The target is dynein light chain from Trichoderma asperellum.

Target sequence: MADRPADAVNVREKLEAQIKSADMTEDMQQECIEVAQEAMSKFTIEKDIAQHIKRTMDERKGPTWHCIVGRNFGSFVTHETKHFIYFYLGHCAILLFKTQ

Starting antibody Fv, numbered sequentially along each chain: VH: QVQLTESGPGLVAPSQSLSITCTVSGFSQTKLLDHWVRQPPGKGLEWLVVIQYDGDAAYNSALKSRLSISKDNSKSQVFLKMNSLQTDDTAMYYCARSIAMEYWGQGTTLTVSS VL: DIELTQSPATLSVTPGDSVSLSCRASQSVDDSLHWYQQKSHESPRLLIKYADELESGIPSRFSGSGSGTDFTLSINSVETEDFGMYFCQQSYTALSTFGGGTKLEIK

Structure prediction before any mutation:
Amino acid sequence: MADRPADAVNVREKLEAQIKSADMTEDMQQECIEVAQEAMSKFTIEKDIAQHIKRTMDERKGPTWHCIVGRNFGSFVTHETKHFIYFYLGHCAILLFKTQ
Amino acid sequence: QVQLTESGPGLVAPSQSLSITCTVSGFSQTKLLDHWVRQPPGKGLEWLVVIQYDGDAAYNSALKSRLSISKDNSKSQVFLKMNSLQTDDTAMYYCARSIAMEYWGQGTTLTVSS
Amino acid sequence: DIELTQSPATLSVTPGDSVSLSCRASQSVDDSLHWYQQKSHESPRLLIKYADELESGIPSRFSGSGSGTDFTLSINSVETEDFGMYFCQQSYTALSTFGGGTKLEIK
């Protein structure tokens, strides 16, 4: 994107989420995506991104959340009803769910 | 700056109910866990209950039939109720905030005695 | 419930000594293990969160290590204000628990 009209282009863009699967309210889906966007703005190592997402969700929604961040993985998990989301941000696949 | 303050009745007779309030101020982030923790005289810390900002709660397994927790986010208050008090419920009662309990109130003493 | 066992129950030392306090969990709590200090007539104070992350304002002589089931709080060169009770706590599940505590006292 060419840039500038001056101050209007100072707004930072966020990676847009592509939700692949969800058992989760729309409000919580948006919260999970925002937490992940923040994590990816702060960290580049996939383990650190996953840790930040998990810890933030534990703080906000109580334990126990689990998060996997990567590019190419299979998964098969059991989760608490209404507490599962699988989505992409850019090239990262993010699996996020709660047990208990 | 940030502050948690417990208030309660001080002295209560056996078989009555405890109601204590934690008043919270100074936080810019309010989507945090709130806990109640008690400490009998000369003893260790016992976790009682946690409540999320949206009201969902988890209770100490041994005490959950006697405990309830609620909150009023508009007043920044968290409420603990404990029924059927006995003398061994005598303790200091603390509220604490965040999952790692970074913030603690000064505590309020409950004495259960006839 | 996840049980946390702290040892030793009491540790008697002279200021200047370095000490280690143990907390052992009955099952893995990953790094969701936190350490607190409580002095006489005071509320507990968070020292270390997530096993090894020093809380802001806590002196650097305090450090934590471990993961899973075996955790250690270390105090390098104990000072007189360090005497008191030390507790560990897990936040791995919503049903949080505390250890029984270690008393650090002057010899």

All structures and binding effects described here are computed, and none has been tested by experiment.

## Step 1: VH 33

VH Leu33, which packs against target Glu59 and shares a backbone hydrogen bond with it, is mutated to Ala. The mutation is predicted to favor binding, and the variant becomes the parent for the next step.

Ala keeps the hydrogen bond but gives up the packing, and VH Gln52 loses its bond to the backbone of target Lys61. Lost contacts do not explain a gain, although a smaller side chain may fit more easily here.

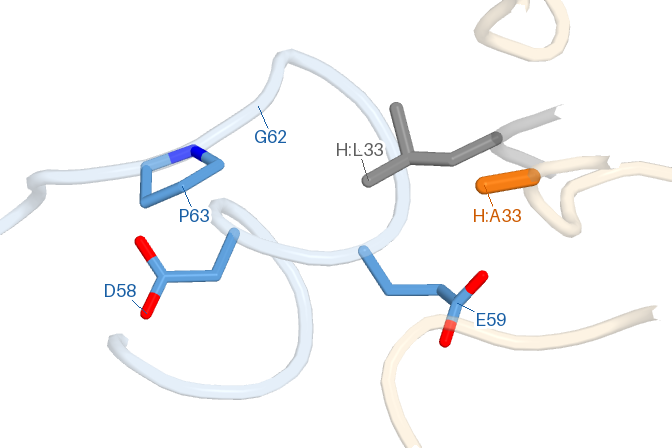
VH Leu33 to Ala near target Asp58, Glu59, Gly62 and Pro63, with the old side chain gray, the new one orange and the target blue. Dashes in these pictures mark polar contacts in a single prediction; a bond that most other predictions lack is treated as absent in the text.

## Step 2: VL 50 and 94

VL Tyr50 to Thr is paired with VL Ala94 to Gly. The original residues rest against target Arg55 and Pro63, respectively. This variant is expected to bind far less avidly than the parent and is dropped.

No reliable bound structure emerges. Both mutations plausibly remove packing surface, and Gly may loosen its loop, but their effects cannot be separated.

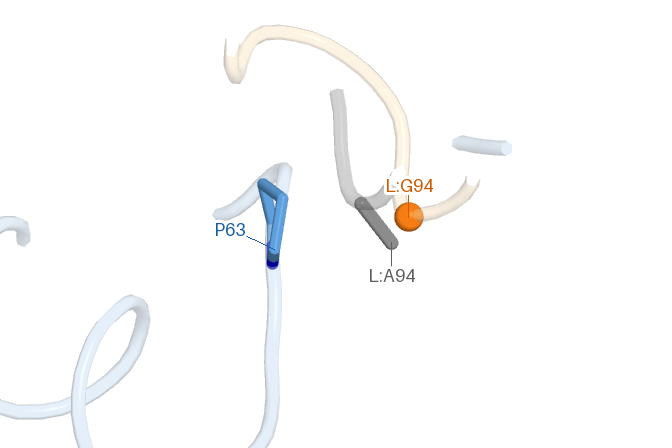
VL Ala94 to Gly beside target Pro63.

## Step 3: VL 50 and 91

VL Tyr50 to Ile replaces the ring lying against target Arg55, while VL Ser91 to Asn alters a residue that grazes target Pro63. With both applied, predicted binding is much reduced, so the parent stays.

The binder again cannot be placed with confidence. Steps 2 and 3 both remove VL Tyr50, suggesting that its aromatic face suits the flat guanidinium group of arginine, though neither isolates it.

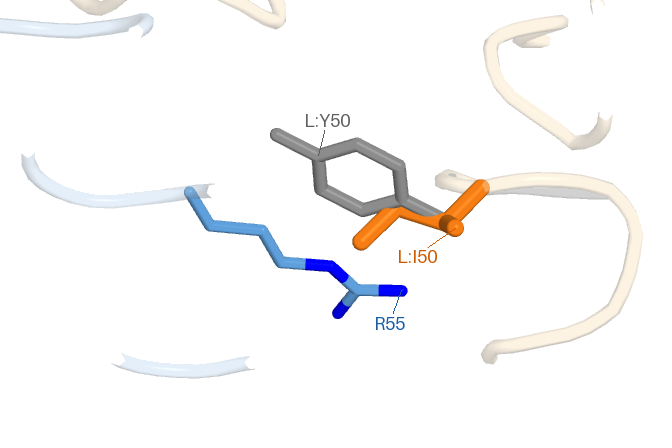
VL Tyr50 to Ile, overlaid on the parent's pose beside target Arg55.

## Step 4: VH 52 and VL 92

VH Gln52 to Ser is combined with VL Tyr92 to Trp. The Gln contacts target Lys61 and Gly62, and the Tyr meets target Thr64 through packing and a backbone hydrogen bond. The pair is predicted to favor binding and is carried forward.

VH Ser52 bonds to the backbone of target Arg60, while VH Tyr53 and Asp54 gain backbone-to-backbone bonds with target Glu59 and Arg60. VL Trp92 keeps the old contacts and also reaches target His66. These gains apparently outweigh two costs: VL Asp31 loses its salt bridge to target Arg55, and VH Asp54 approaches the like-charged target Glu31.

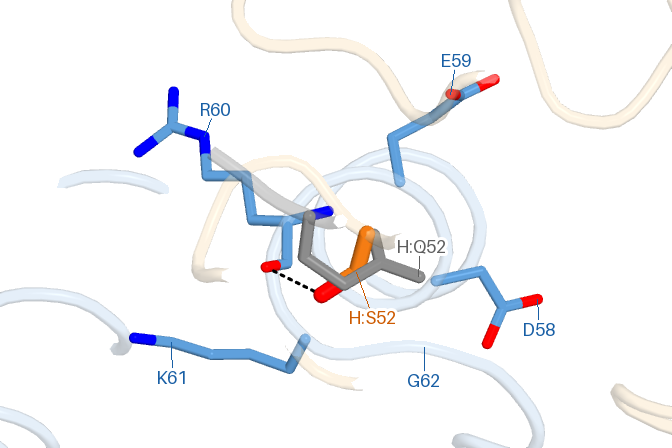
VH Gln52 to Ser beside target residues Asp58 through Gly62.

## Step 5: VH 98

VH Ser98, in marginal contact with target Glu59, is mutated to His. The variant is predicted to bind less avidly than the parent and is set aside.

His both packs against target Glu59 and hydrogen-bonds to it, so the contacts do not explain the decline. Accommodating the ring may cost more than it returns.

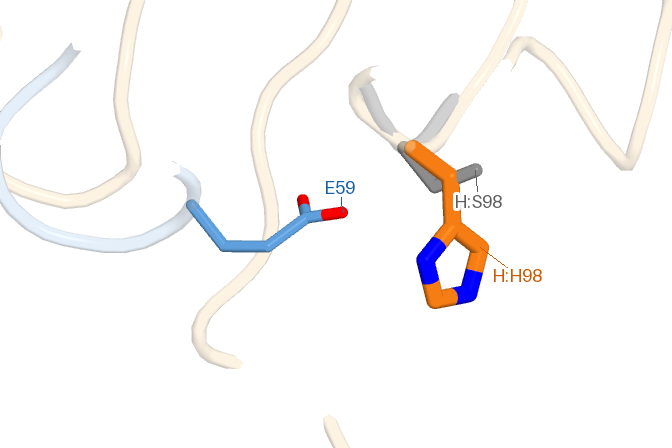
VH Ser98 to His beside target Glu59.

## Step 6: VH 32 and 52

VH Leu32 to Phe accompanies VH Ser52 to Asp. The Leu lies against target Glu59, while the Ser bonds to target Arg60 and touches Lys61. With these applied, predicted binding is sharply reduced, and neither is kept.

Both new residues only skim the target, and the backbone bonds of VH Tyr53 and Asp54 disappear. The loop probably sits less well, despite a new bond from VH Ser98 to target Glu59 and a restored VL Asp31 salt bridge.

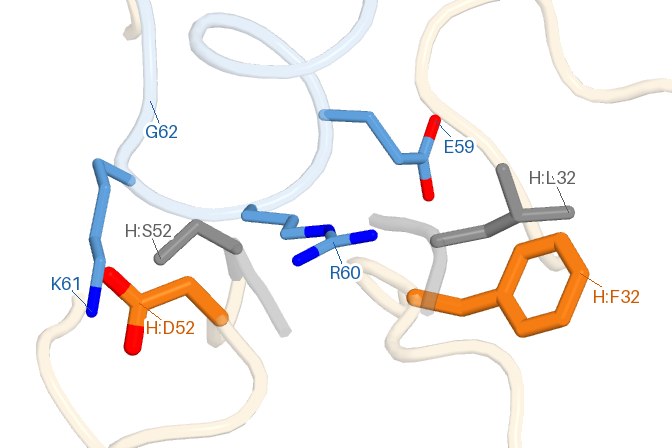
VH Ser52 to Asp and Leu32 to Phe beside target residues Glu59 through Gly62.

## Step 7: VH 31

VH Lys31, which lies against target Arg60 despite their shared positive charge, is mutated to Glu. The change is predicted to strongly disfavor binding, so Lys stays.

Glu retains the packing and forms a salt bridge with target Arg60. The contacts leave the loss unexplained, a reminder that pairing opposite charges need not improve an interface.

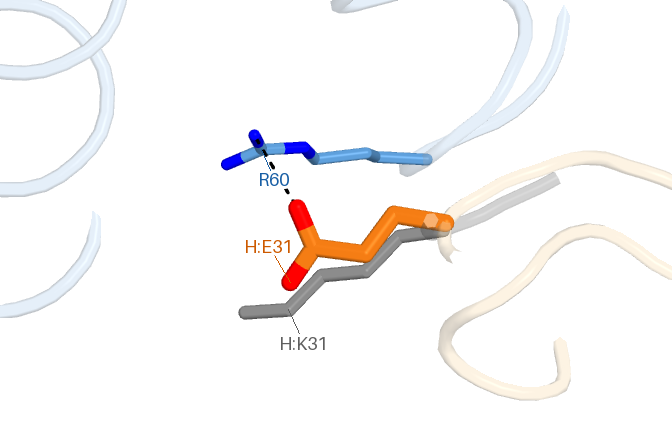
VH Lys31 to Glu beside target Arg60.

## Step 8: VH 31

VH Lys31 to Trp replaces the same neighbor of target Arg60 with a large, neutral ring. The variant is expected to bind far less avidly than the parent and is discarded.

Trp contacts target Thr56 as well as Arg60. Neither the wider contact nor the removal of like charge accounts for the result.

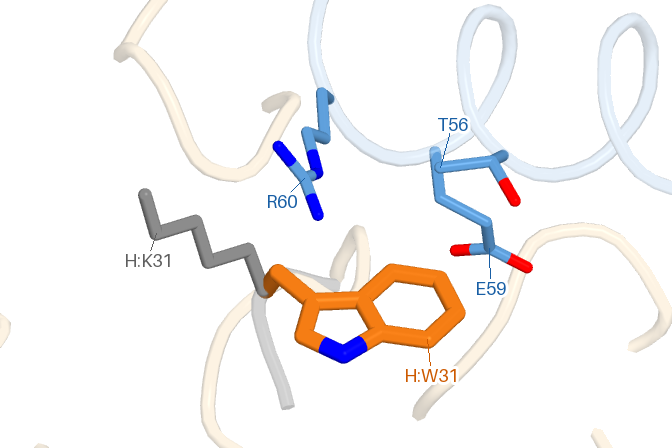
VH Lys31 to Trp near target Thr56, Glu59 and Arg60.

## Step 9: VH 53

VH Tyr53, whose backbone bonds to that of target Glu59, is mutated to Lys. With this applied, modeled binding is much weaker, and the parent stands.

The bond survives, but VH Asp54 no longer packs against target Arg60. In this parent, the ring may help position its neighbor.

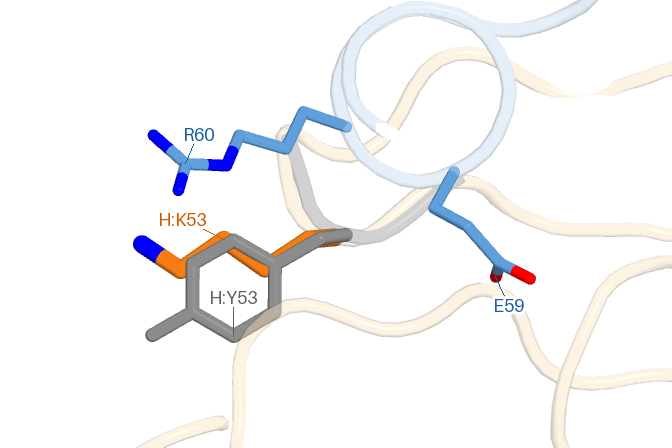
VH Tyr53 to Lys near target Glu59 and Arg60.

## Step 10: VH 56 and 99

VH Asp56 to Asn is paired with VH Ile99 to Asn. The Asp only brushes target Lys61 and Lys98. The Ile packs against target Asp58, Glu59 and Pro63 and has a backbone hydrogen bond with Glu59. Together the mutations are predicted to favor binding, giving a new parent.

VH Asn56 and Asn99 bond to the backbones of target Lys61 and Asp58, respectively. The target Glu59 contacts persist, and VL Asp31 regains its salt bridge. Amides can both donate and accept hydrogen bonds, which probably suits this exposed main chain, though neither mutation can be credited alone.

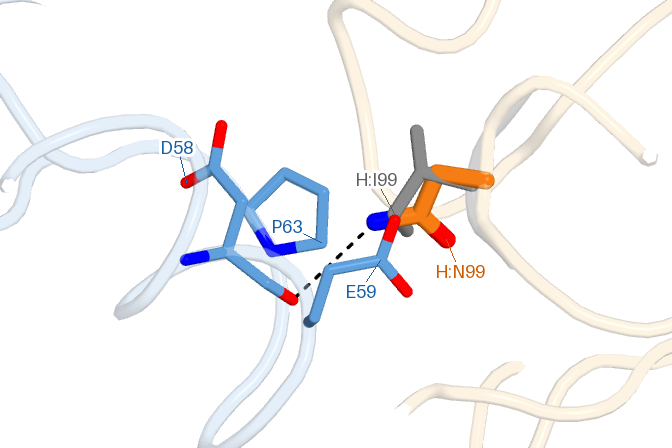
VH Ile99 to Asn near target Asp58, Glu59 and Pro63.

## Step 11: VH 99

VH Asn99 to Ser shortens the residue now bonded to target Asp58 and Glu59. The variant is expected to bind far less avidly than the parent, so Asn is retained.

Ser adds a bond to target Glu59, and VL Ala94 meets target Pro63, but the bond to target Asp58 and the packing against Glu59 are lost. Polarity alone seems insufficient without the reach of Asn.

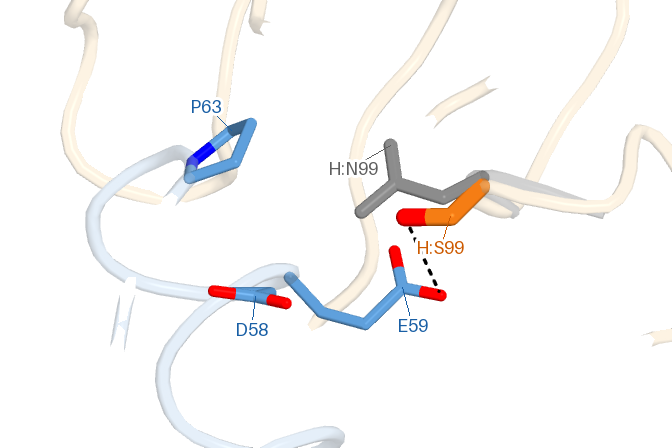
VH Asn99 to Ser near target Asp58, Glu59 and Pro63.

## Step 12: VL 91

VL Ser91, at the edge of contact with target Pro63, is mutated to Thr. With this applied, computed binding is reduced, and Ser stays.

Thr remains peripheral. VL Ala94 gains packing against target Pro63, but VH Asn99 loses its bond to target Asp58. The same exchange occurs in step 11, suggesting that the bond is the more valuable contact.

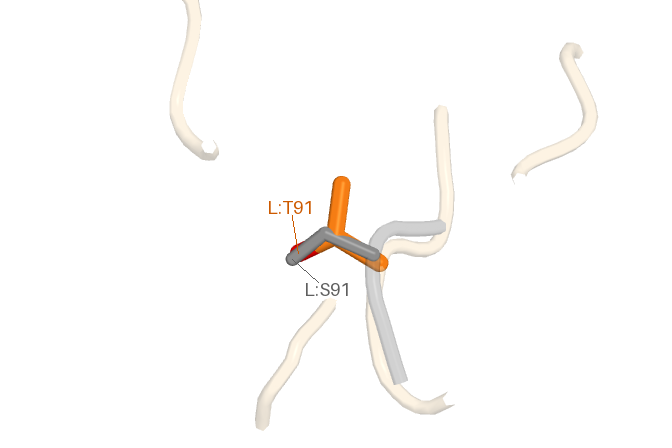
VL Ser91 to Thr, with no target residue near enough to be drawn.

## Step 13: VH 32 and 33

VH Leu32 to Asn and VH Ala33 to Ile alter two contacts with target Glu59, one through packing and one through a backbone bond. The pair is predicted to strongly disfavor binding and is dropped.

Both new residues bond to target Glu59, as does VH Ser98. However, VH Ser52, Tyr53 and Asp54 all lose their bonds to the target backbone. Bulk at VH 33 may displace that loop, which would agree with step 1, but losing VH Leu32 could also contribute.

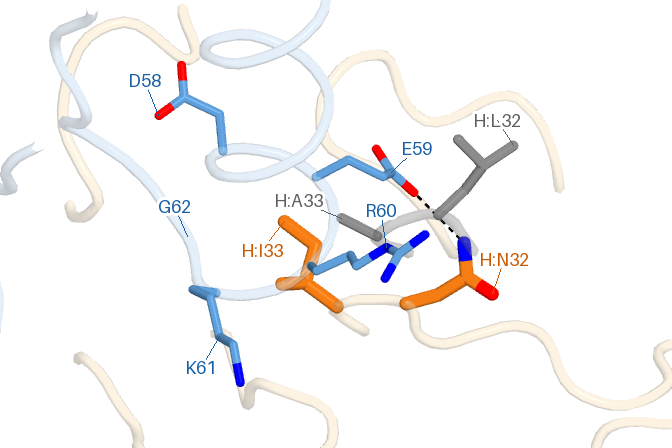
VH Ala33 to Ile and Leu32 to Asn beside target residues Asp58 through Gly62.

## Step 14: VH 54 and VL 53

VH Asp54 to Asn and VL Glu53 to Gln neutralize residues that form salt bridges with target Lys61 and Arg55, respectively. The variant is expected to bind far less avidly than the parent and is not kept.

Asn preserves the backbone bond to target Arg60, while Gln scarcely reaches target Gln51 and Arg55. Losing both bridges probably outweighs the relief of repulsion near target Glu31.

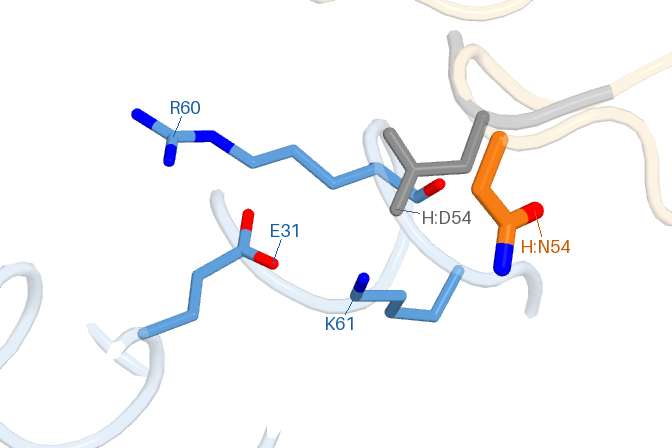
VH Asp54 to Asn near target Glu31, Arg60 and Lys61.

## Step 15: VH 31

VH Lys31, still against target Arg60, is mutated to Asp. With this applied, predicted binding is reduced, and the parent is unchanged.

Like Glu, Asp forms a salt bridge with target Arg60 to no net benefit. Lys may serve a role that its direct contacts do not reveal.

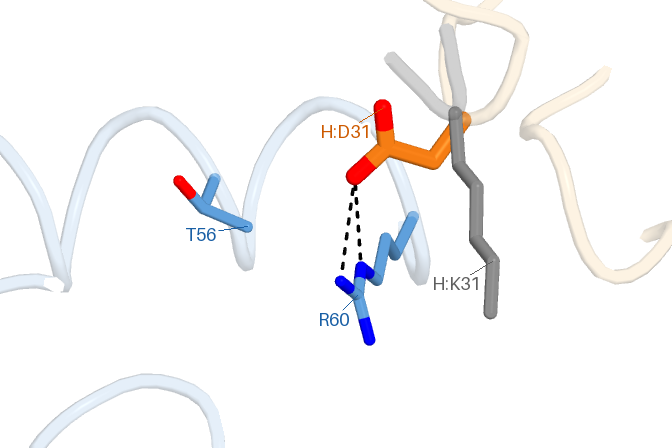
VH Lys31 to Asp near target Thr56 and Arg60.

## Step 16: VH 53

VH Tyr53, which bonds to target Glu59 and now also rests against Arg60, is mutated to Arg. The mutation is predicted to disfavor binding, so Tyr remains.

Arg gains a salt bridge with target Glu31 but brings positive charge close to target Arg60 and Lys61, and VH Lys31 loses its packing. Repulsion may contribute here and with Lys in step 9.

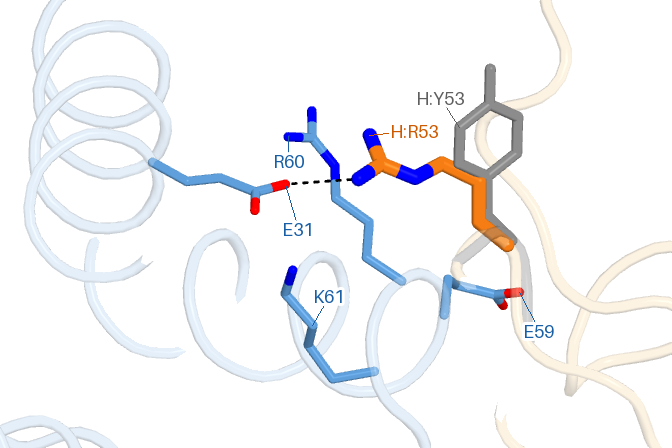
VH Tyr53 to Arg near target Glu31, Glu59, Arg60 and Lys61.

## Step 17: VH 52 and 53

VH Ser52 to Tyr and VH Tyr53 to Gly change neighbors bonded to the backbones of target Arg60 and Glu59. The variant is expected to bind about as well as the parent, which is retained.

VH Tyr52 spreads across target Glu59, Lys61, Gly62 and Pro63, and VH Gly53 bonds to the backbones of target Glu59 and Arg60. These contacts seem to offset the hydrogen bonds lost at VH 52 and 56.

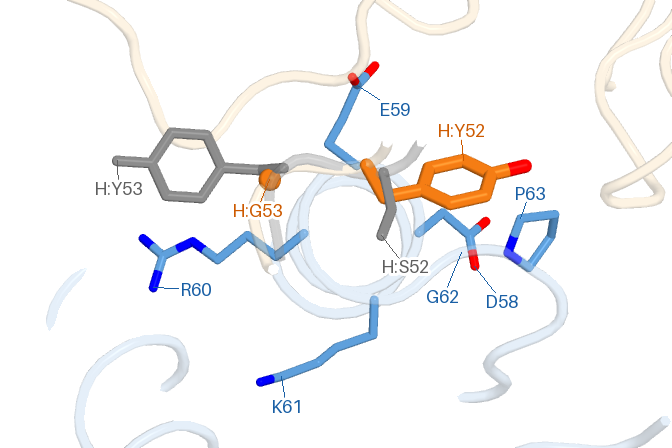
VH Ser52 to Tyr and Tyr53 to Gly beside target residues Asp58 through Pro63.

## Step 18: VH 53 and VL 53

VH Tyr53 to Trp enlarges the ring against target Arg60, while VL Glu53 to Tyr replaces a salt-bridge partner of target Arg55. With both applied, modeled binding is reduced, and neither is adopted.

Trp keeps the existing contacts, whereas VL Tyr53 finds no stable partner. The lost bridge is the likelier cause, consistent with step 14, though neither step isolates it.

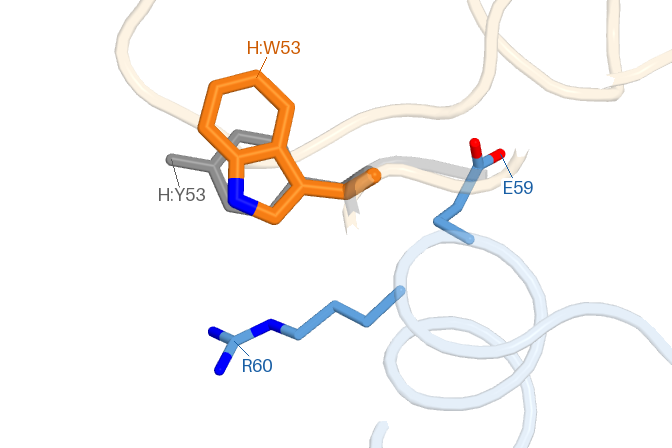
VH Tyr53 to Trp near target Glu59 and Arg60.

## The resulting design

The best design comes from step 10 and carries VH Leu33 to Ala, Gln52 to Ser, Asp56 to Asn and Ile99 to Asn, plus VL Tyr92 to Trp. Its interface is modeled with confidence, and it is predicted to bind far better than the starting Fv.

Final sequence: VH: QVQLTESGPGLVAPSQSLSITCTVSGFSQTKLADHWVRQPPGKGLEWLVVISYDGNAAYNSALKSRLSISKDNSKSQVFLKMNSLQTDDTAMYYCARSNAMEYWGQGTTLTVSS VL: DIELTQSPATLSVTPGDSVSLSCRASQSVDDSLHWYQQKSHESPRLLIKYADELESGIPSRFSGSGSGTDFTLSINSVETEDFGMYFCQQSWTALSTFGGGTKLEIK

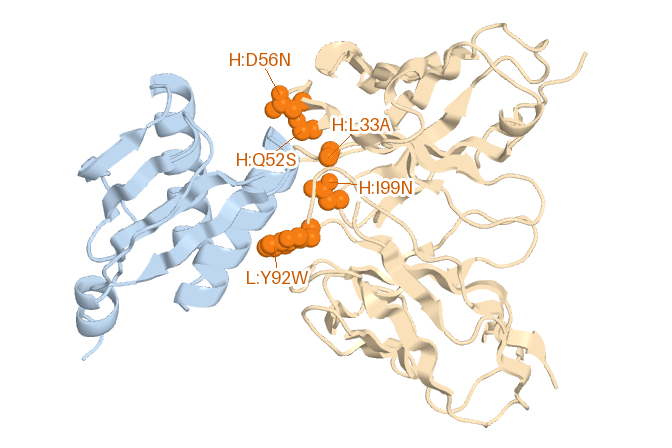
The final complex, with the target pale blue, the binder pale orange and the mutated side chains as orange spheres.

The predictions favor a binder that hydrogen-bonds to the target backbone from Asp58 to Lys61, using Ser at VH 52, amides at VH 56 and 99, and the main chain of VH 53 and 54. Nearby they favor a small residue at VH 33, Leu at VH 32 and, for unclear reasons, Lys at VH 31. Tyr at VH 52 is tolerated alongside Gly at VH 53.

Around this core, the favored design places acids at VH 54 for target Lys61 and at VL 31 and 53 for target Arg55. Aromatic rings at VL 50 and 92 cover target Arg55, Thr64 and His66, although the evidence for these acids and rings comes from modeled contacts and paired mutations.

The predictions discourage positive charge at VH 53, shortening VH Asn99, enlarging VH Ser98 or VL Ser91, and disrupting the backbone bonds of VH 53 and 54 to gain contacts elsewhere.